Q: The target is a plasmid stabilization system protein from Planctomycetota.

Target sequence: MDYKLIWSPDALTDIEAIGDYISRDSAFYAESTVLKIYESPQSLVNFPKQGRVIPEIGNQNIRELFVFQYRIIYEIKCDEIHILTVIHGKRLLERDQI

Starting nanobody binder, numbered sequentially rather than by an antibody scheme: EVQLVESGGGLVQPGGSLRLSCAASGVTSSSIYMGWFRQAPGKGREFVATHSSVRGRPRTNYADSVKGRFTISRDNAGNSVYLQMNSLRAEDTAVYYCLFVVASDSGGYYLYAYWGQGTQVTVSS

Backbone model:
Amino acid sequence: MDYKLIWSPDALTDIEAIGDYISRDSAFYAESTVLKIYESPQSLVNFPKQGRVIPEIGNQNIRELFVFQYRIIYEIKCDEIHILTVIHGKRLLERDQI
Amino acid sequence: EVQLVESGGGLVQPGGSLRLSCAASGVTSSSIYMGWFRQAPGKGREFVATHSSVRGRPRTNYADSVKGRFTISRDNAGNSVYLQMNSLRAEDTAVYYCLFVVASDSGGYYLYAYWGQGTQVTVSS
């Protein structure tokens, strides 16, 4: 089954905020992280369930990938994979981010 | 199909200047992230300068080695990105690649990253 990868505007805003935050200390690390976050979810189109179910949610269709210390939160919806938000790994996912 | 063409490379003496251009053709959607990367012989590709603008939030970054000497810019339509390189040094010698991350139609639902073919910059006396 061919899945389509769809990025929410909120996830794009999160990526830019992450890049801005990291760039205060390291432009190299900021851009390496941003690109890795853009690239990592591509594998989901072949392996949509490779991310783990998020512990604080428990929904089989809402999962996460880790990139460095960041969590890429995504939802499987029919033949689409929606990248919902990107948050730091030490932060709990808030209900309004889903 | 999207194609990226870099231009403006060449041979220049230390202390000189070059301006790189990258023109995107076949773009039907907005570019949200664009920049310049470079690869010297025997090394990995490294970040030089980037610019993004997502929902009115601009971000511009430079590698420490080029900060103050290089300036990234773009045209208003977002189909071209430029790198003004001043005070060039021997260690700036590399193939320079442009990158565009393009969002399809509906505000970023499909993202595609495109790399240019590279343009050679050589700084030598």

A: All structures and outcomes here come from a structure prediction model, so real binding may differ.

Q: The first variant is A113->I in the binder's CDR3 loop, where alanine has no steady target contact. What happens?

A: Computed binding goes up sharply, and I113 is kept. It rests against target Y38, E39 and Q42, probably covering helix surface that alanine cannot reach.

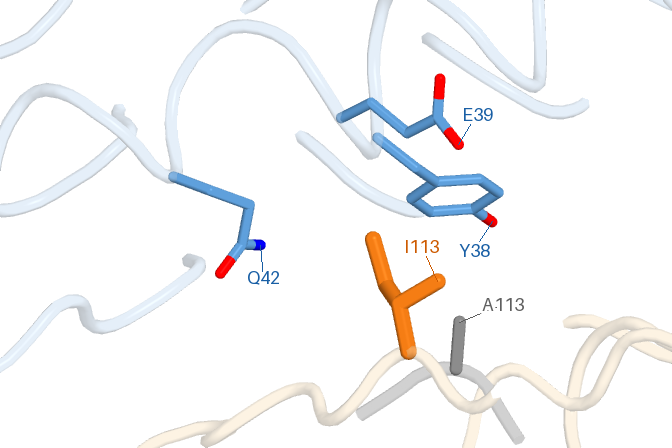
A113->I near target Y38, E39 and Q42, with old side chains gray, new ones orange and target residues blue. The close-ups each come from a single predicted structure, whose polar contacts are dashed; some don't hold up in repeat predictions, and the text doesn't count them.

Q: Binder Y110, also in CDR3, lies against K4 and I6 on a target strand. What about Y110->I?

A: It is predicted to be beneficial and carries forward. I110 touches only K4, so contacts don't explain the gain, though isoleucine's preference for strands may help.

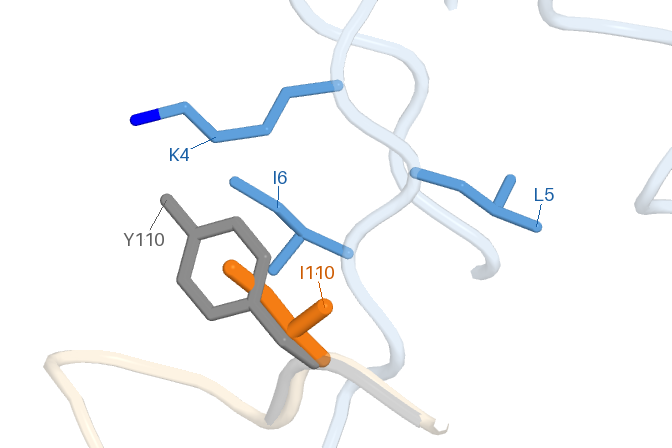
Y110->I near target K4, L5 and I6.

Q: Next come Y33->L in CDR1, S52->T in CDR2 and I110->L. Binder Y33 hydrogen-bonds to target E31 and touches V34 and Y38, S52 hydrogen-bonds to target E16, and I110 meets target K4.

A: The predicted loss is large, with no reliable placement of the binder. Leucine cannot make tyrosine's hydrogen bond, a possible cause, but no replacement is isolated.

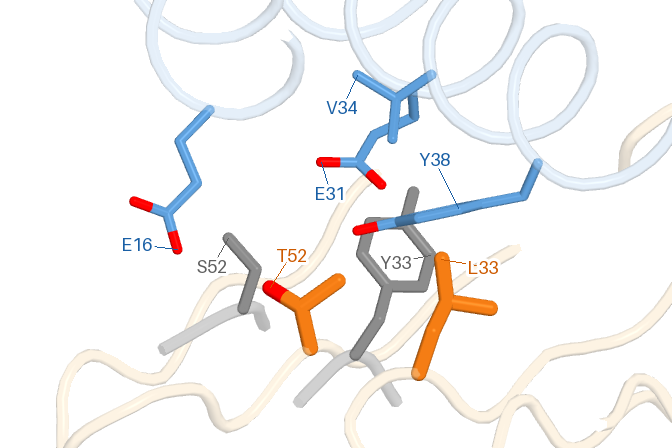
Y33->L and S52->T near target E16, E31, V34 and Y38.

Q: What of R59->N with G108->Y? In CDR2, binder R59 forms salt bridges with target E16, D20 and E31, while G108 grazes target I6 and W7.

A: This comes out far behind in the prediction. Binder Y108 meets target I6, but N59 offers only a hydrogen bond to target D20. Losing the positive charge amid three acids is probably costly.

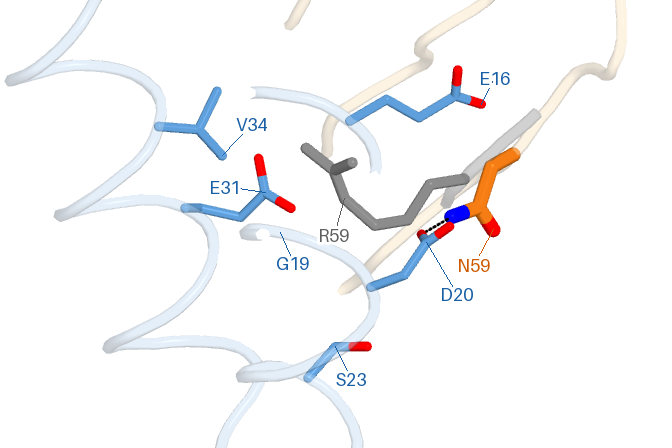
R59->N near target E16, D20 and E31.

Q: Binder L111 in CDR3 sits against target W7 and Y38. How does L111->M fare?

A: It is inferior by the score. Methionine keeps both contacts and adds target L12, but a longer, more flexible chain may fit less neatly.

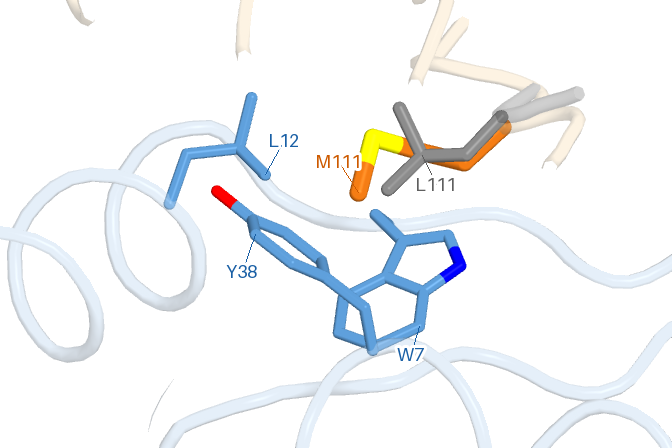
L111->M near target W7, L12 and Y38.

Q: Consider R59->Q, G107->R and Y109->L. Binder R59 holds its salt bridges, and G107 skims target I6. Binder Y109 touches target P9 and L12 and makes a backbone-to-backbone hydrogen bond with W7.

A: Computed binding drops steeply. Binder L109 keeps the backbone bond but loses target P9 and L12, and R107 finds no steady partner. Q59 merely hydrogen-bonds to target D20, again suggesting that the charge matters.

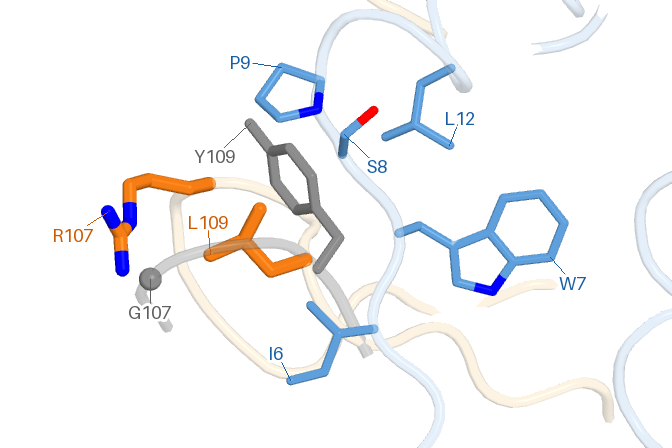
Y109->L and G107->R near target I6, W7, P9 and L12.

Q: And Y109->R with I113->K? Binder Y109 lies along target W7, P9 and L12, and I113 against target Y38, E39 and Q42.

A: The pair is predicted to be strongly deleterious, leaving the binding arrangement uncertain. Both put charge against partly nonpolar surfaces, and either could be responsible.

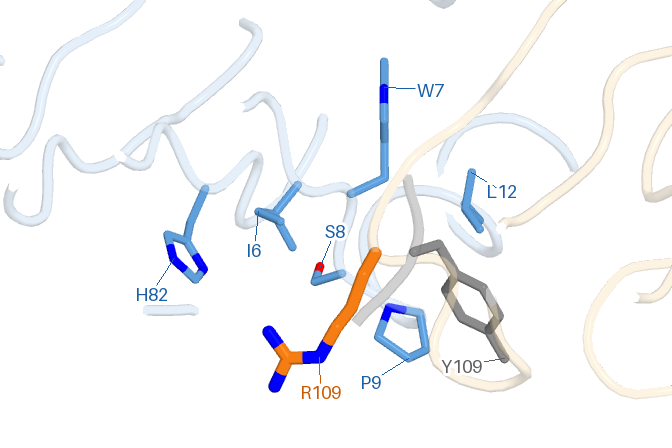
Y109->R near target W7, P9 and L12.

Q: What does Y109->V do alone, given tyrosine's backbone bond to target W7 and contacts with P9 and L12?

A: It is predicted to be neutral, and tyrosine stays. Valine retains the bond and touches target W7 and L12, so the ring appears dispensable.

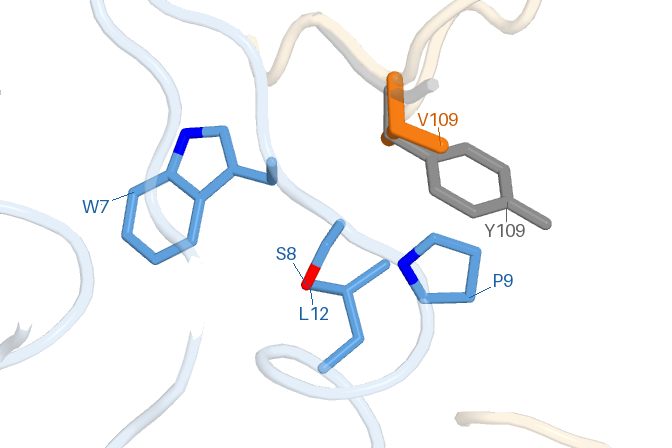
Y109->V near target W7, P9 and L12.

Q: Now take V101->I and Y112->N in CDR3. Binder V101 just brushes target Y38, and Y112 has no lasting contact.

A: Together they give a predicted gain and join the best design so far. Binder I101 settles against target Y38, which binder Y33 stops touching, while N112 makes no steady contact. The extra nonpolar reach may help, though the credit cannot be divided.

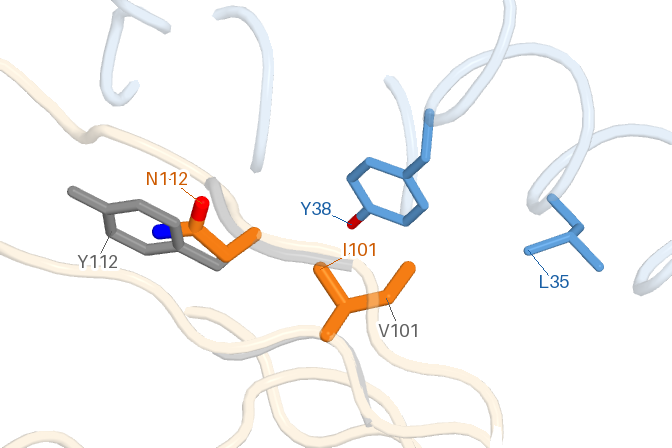
V101->I and Y112->N near target L35 and Y38.

Q: How about R55->P, G108->R and I113->V? In CDR2, binder R55 hydrogen-bonds to target T13. G108 is at the edge of target I6 and W7, and I113 touches target Y38, E39 and Q42.

A: The variant is far inferior by the score. Binder P55 loses target T13, V113 keeps only E39, and R108 meets I6. Proline may distort the loop, or position 108 may need glycine's flexibility, since the variant with Y108 also fares badly.

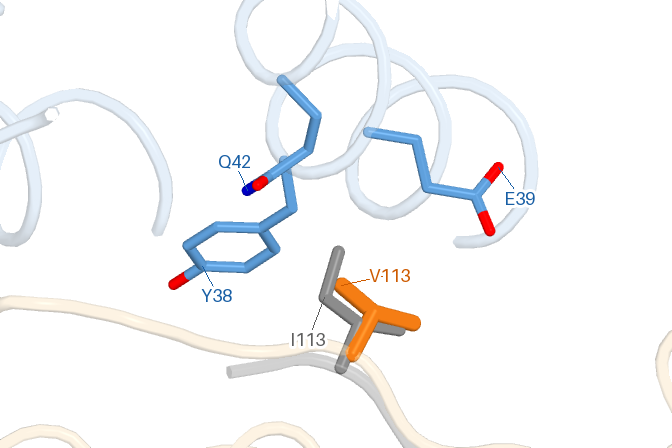
I113->V near target Y38, E39 and Q42.

Q: Binder P58 in CDR2 and S104 and D105 in CDR3 make no steady target contacts. What follows from P58->V, S104->T and D105->P?

A: They come out ahead in the prediction, and all are kept. Binder V58 only grazes target E16, the other two still lack steady contacts, and binder R55 now meets target P9. A change in loop shape is plausible, but contacts explain little.

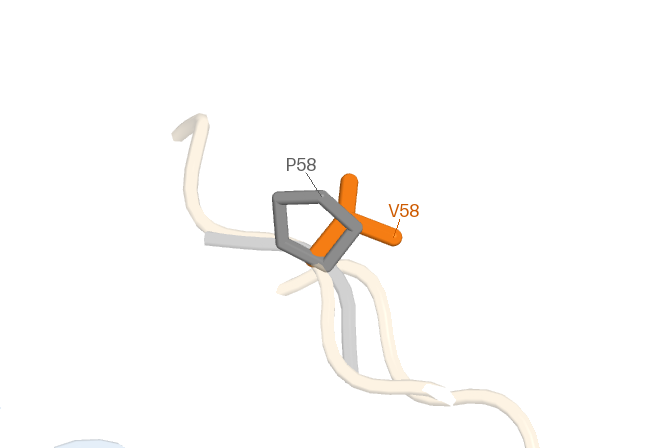
P58->V, with no target residue close enough to be drawn.

Q: Next are Y33->R, T50->D and S106->A. Binder Y33 hydrogen-bonds to target E31 and touches V34, T50 rests against E31, and S106 skims target K4 and I6.

A: Computed binding goes down. Binder R33 forms salt bridges with target E16 and E31, but D50 puts a negative charge beside E31, and repulsion may outweigh them. Binder A106 only brushes target I6.

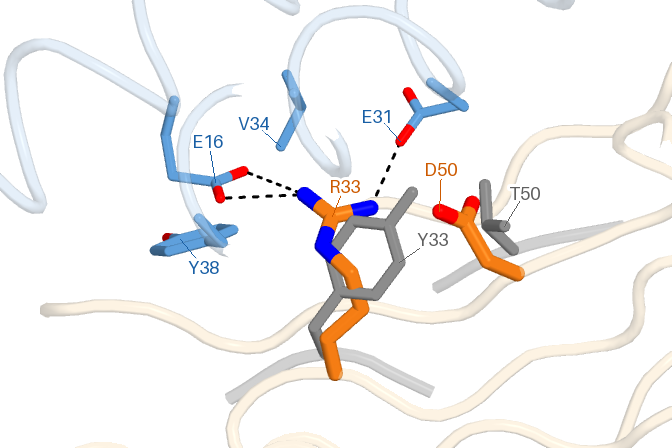
Y33->R and T50->D near target E16, E31, V34 and Y38.

Q: What about L111->V with I113->A? Binder L111 contacts target W7 and Y38, and I113 contacts target Y38 and E39.

A: The prediction is essentially unchanged, and neither is adopted. Valine keeps both contacts, while alanine loses its own. Given the earlier benefit of I113, perhaps binder I101 now covers target Y38 well enough, or V111 compensates.

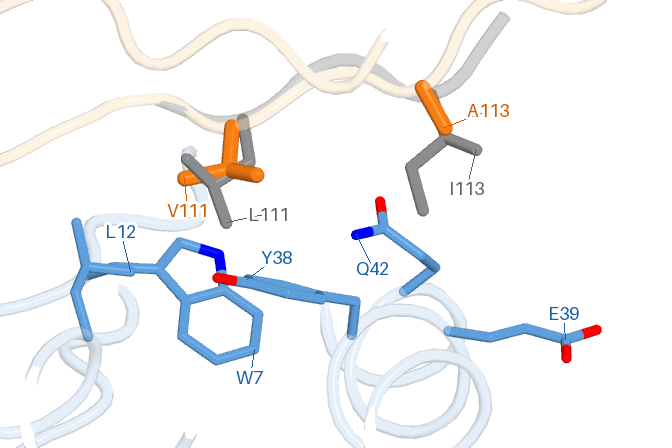
L111->V and I113->A near target W7, L12, Y38, E39 and Q42.

Q: And L111->F, where leucine lies against target W7 and Y38?

A: That is a predicted loss. Like methionine, phenylalanine keeps both contacts and adds target L12, suggesting that this spot prefers a compact side chain to extra reach.

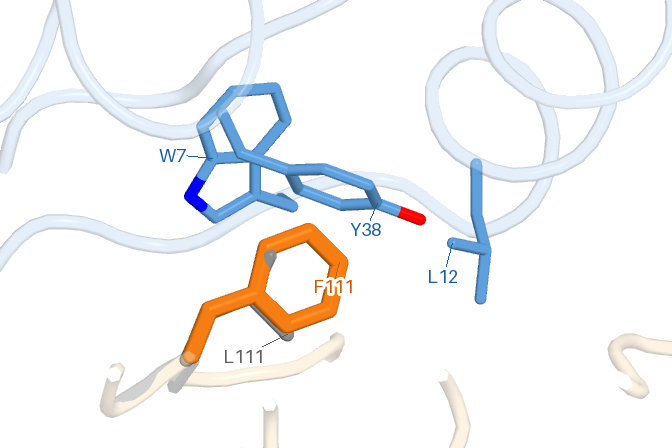
L111->F near target W7, L12 and Y38.

Q: Binder R55 touches target P9 and hydrogen-bonds to T13. What does R55->S do?

A: Computed binding holds level, and arginine remains. Serine scarcely reaches target T13, so those contacts seem to contribute little, and losing them is unlikely to explain the proline variant's result.

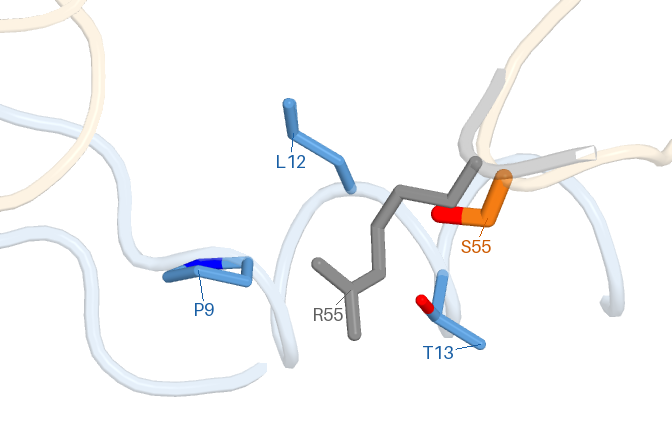
R55->S near target P9, L12 and T13.

Q: What of Y33->H, I101->Y and I113->V? Binder Y33 hydrogen-bonds to target E31 and touches V34, I101 meets target Y38, and I113 meets Y38 and E39.

A: The combination is predicted to be highly deleterious. Binder H33 loses the hydrogen bond, Y101 touches target L35 and Y38, and V113 loses steady contact. Several CDR2 contacts with target E16 also vanish, so the binder may have shifted.

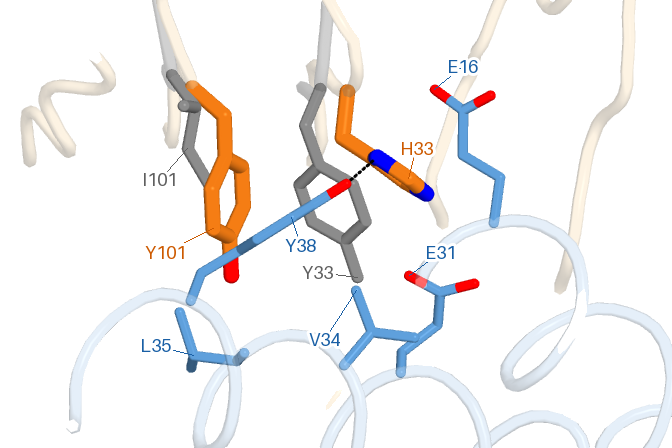
Y33->H and I101->Y near target E16, E31, V34, L35 and Y38.

Q: Which design is best overall?

A: The one carrying P58->V, V101->I, S104->T, D105->P, Y110->I, Y112->N and A113->I. It comes out far ahead of the start in the prediction, with a confidently modelled interface.

Final sequence: EVQLVESGGGLVQPGGSLRLSCAASGVTSSSIYMGWFRQAPGKGREFVATHSSVRGRVRTNYADSVKGRFTISRDNAGNSVYLQMNSLRAEDTAVYYCLFIVATPSGGYILNIYWGQGTQVTVSS

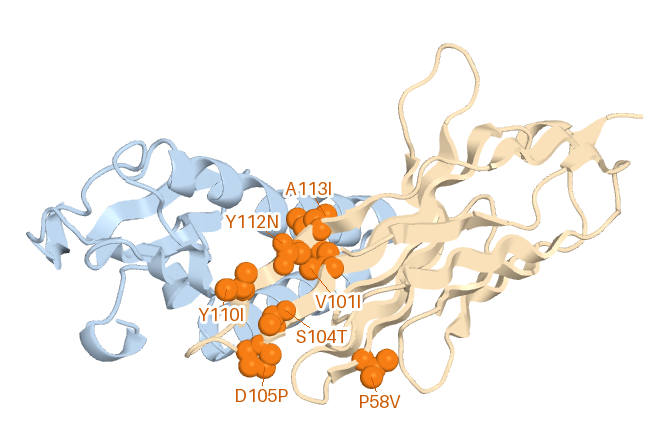
The final complex, with the target pale blue, the binder pale orange and side chains differing from the start as orange spheres.

Q: What does this target want from a binder?

A: At the target's acidic E16, D20 and E31, the predictions favor a positive charge at binder R59, supported by hydrogen bonds from Y33, S52 and N61. Variants replacing R59 or Y33 all fall behind, though always with other replacements present.

Around target W7, L35 and Y38, they favor nonpolar side chains: isoleucine at binder 101 and 113, although 113 may become dispensable, and leucine or possibly valine at 111. Binder F37, L99 and W115 cover target L35, and F47 covers A27 and F28, but these go untested. Along the target's strand, tyrosine or valine at binder 109 keeps the backbone bond to W7, and isoleucine is preferred to tyrosine at 110.

The predictions argue against methionine or phenylalanine at binder 111 and, less certainly, against an acid at 50, bulk at 108 and positive charges at 109 and 113 together.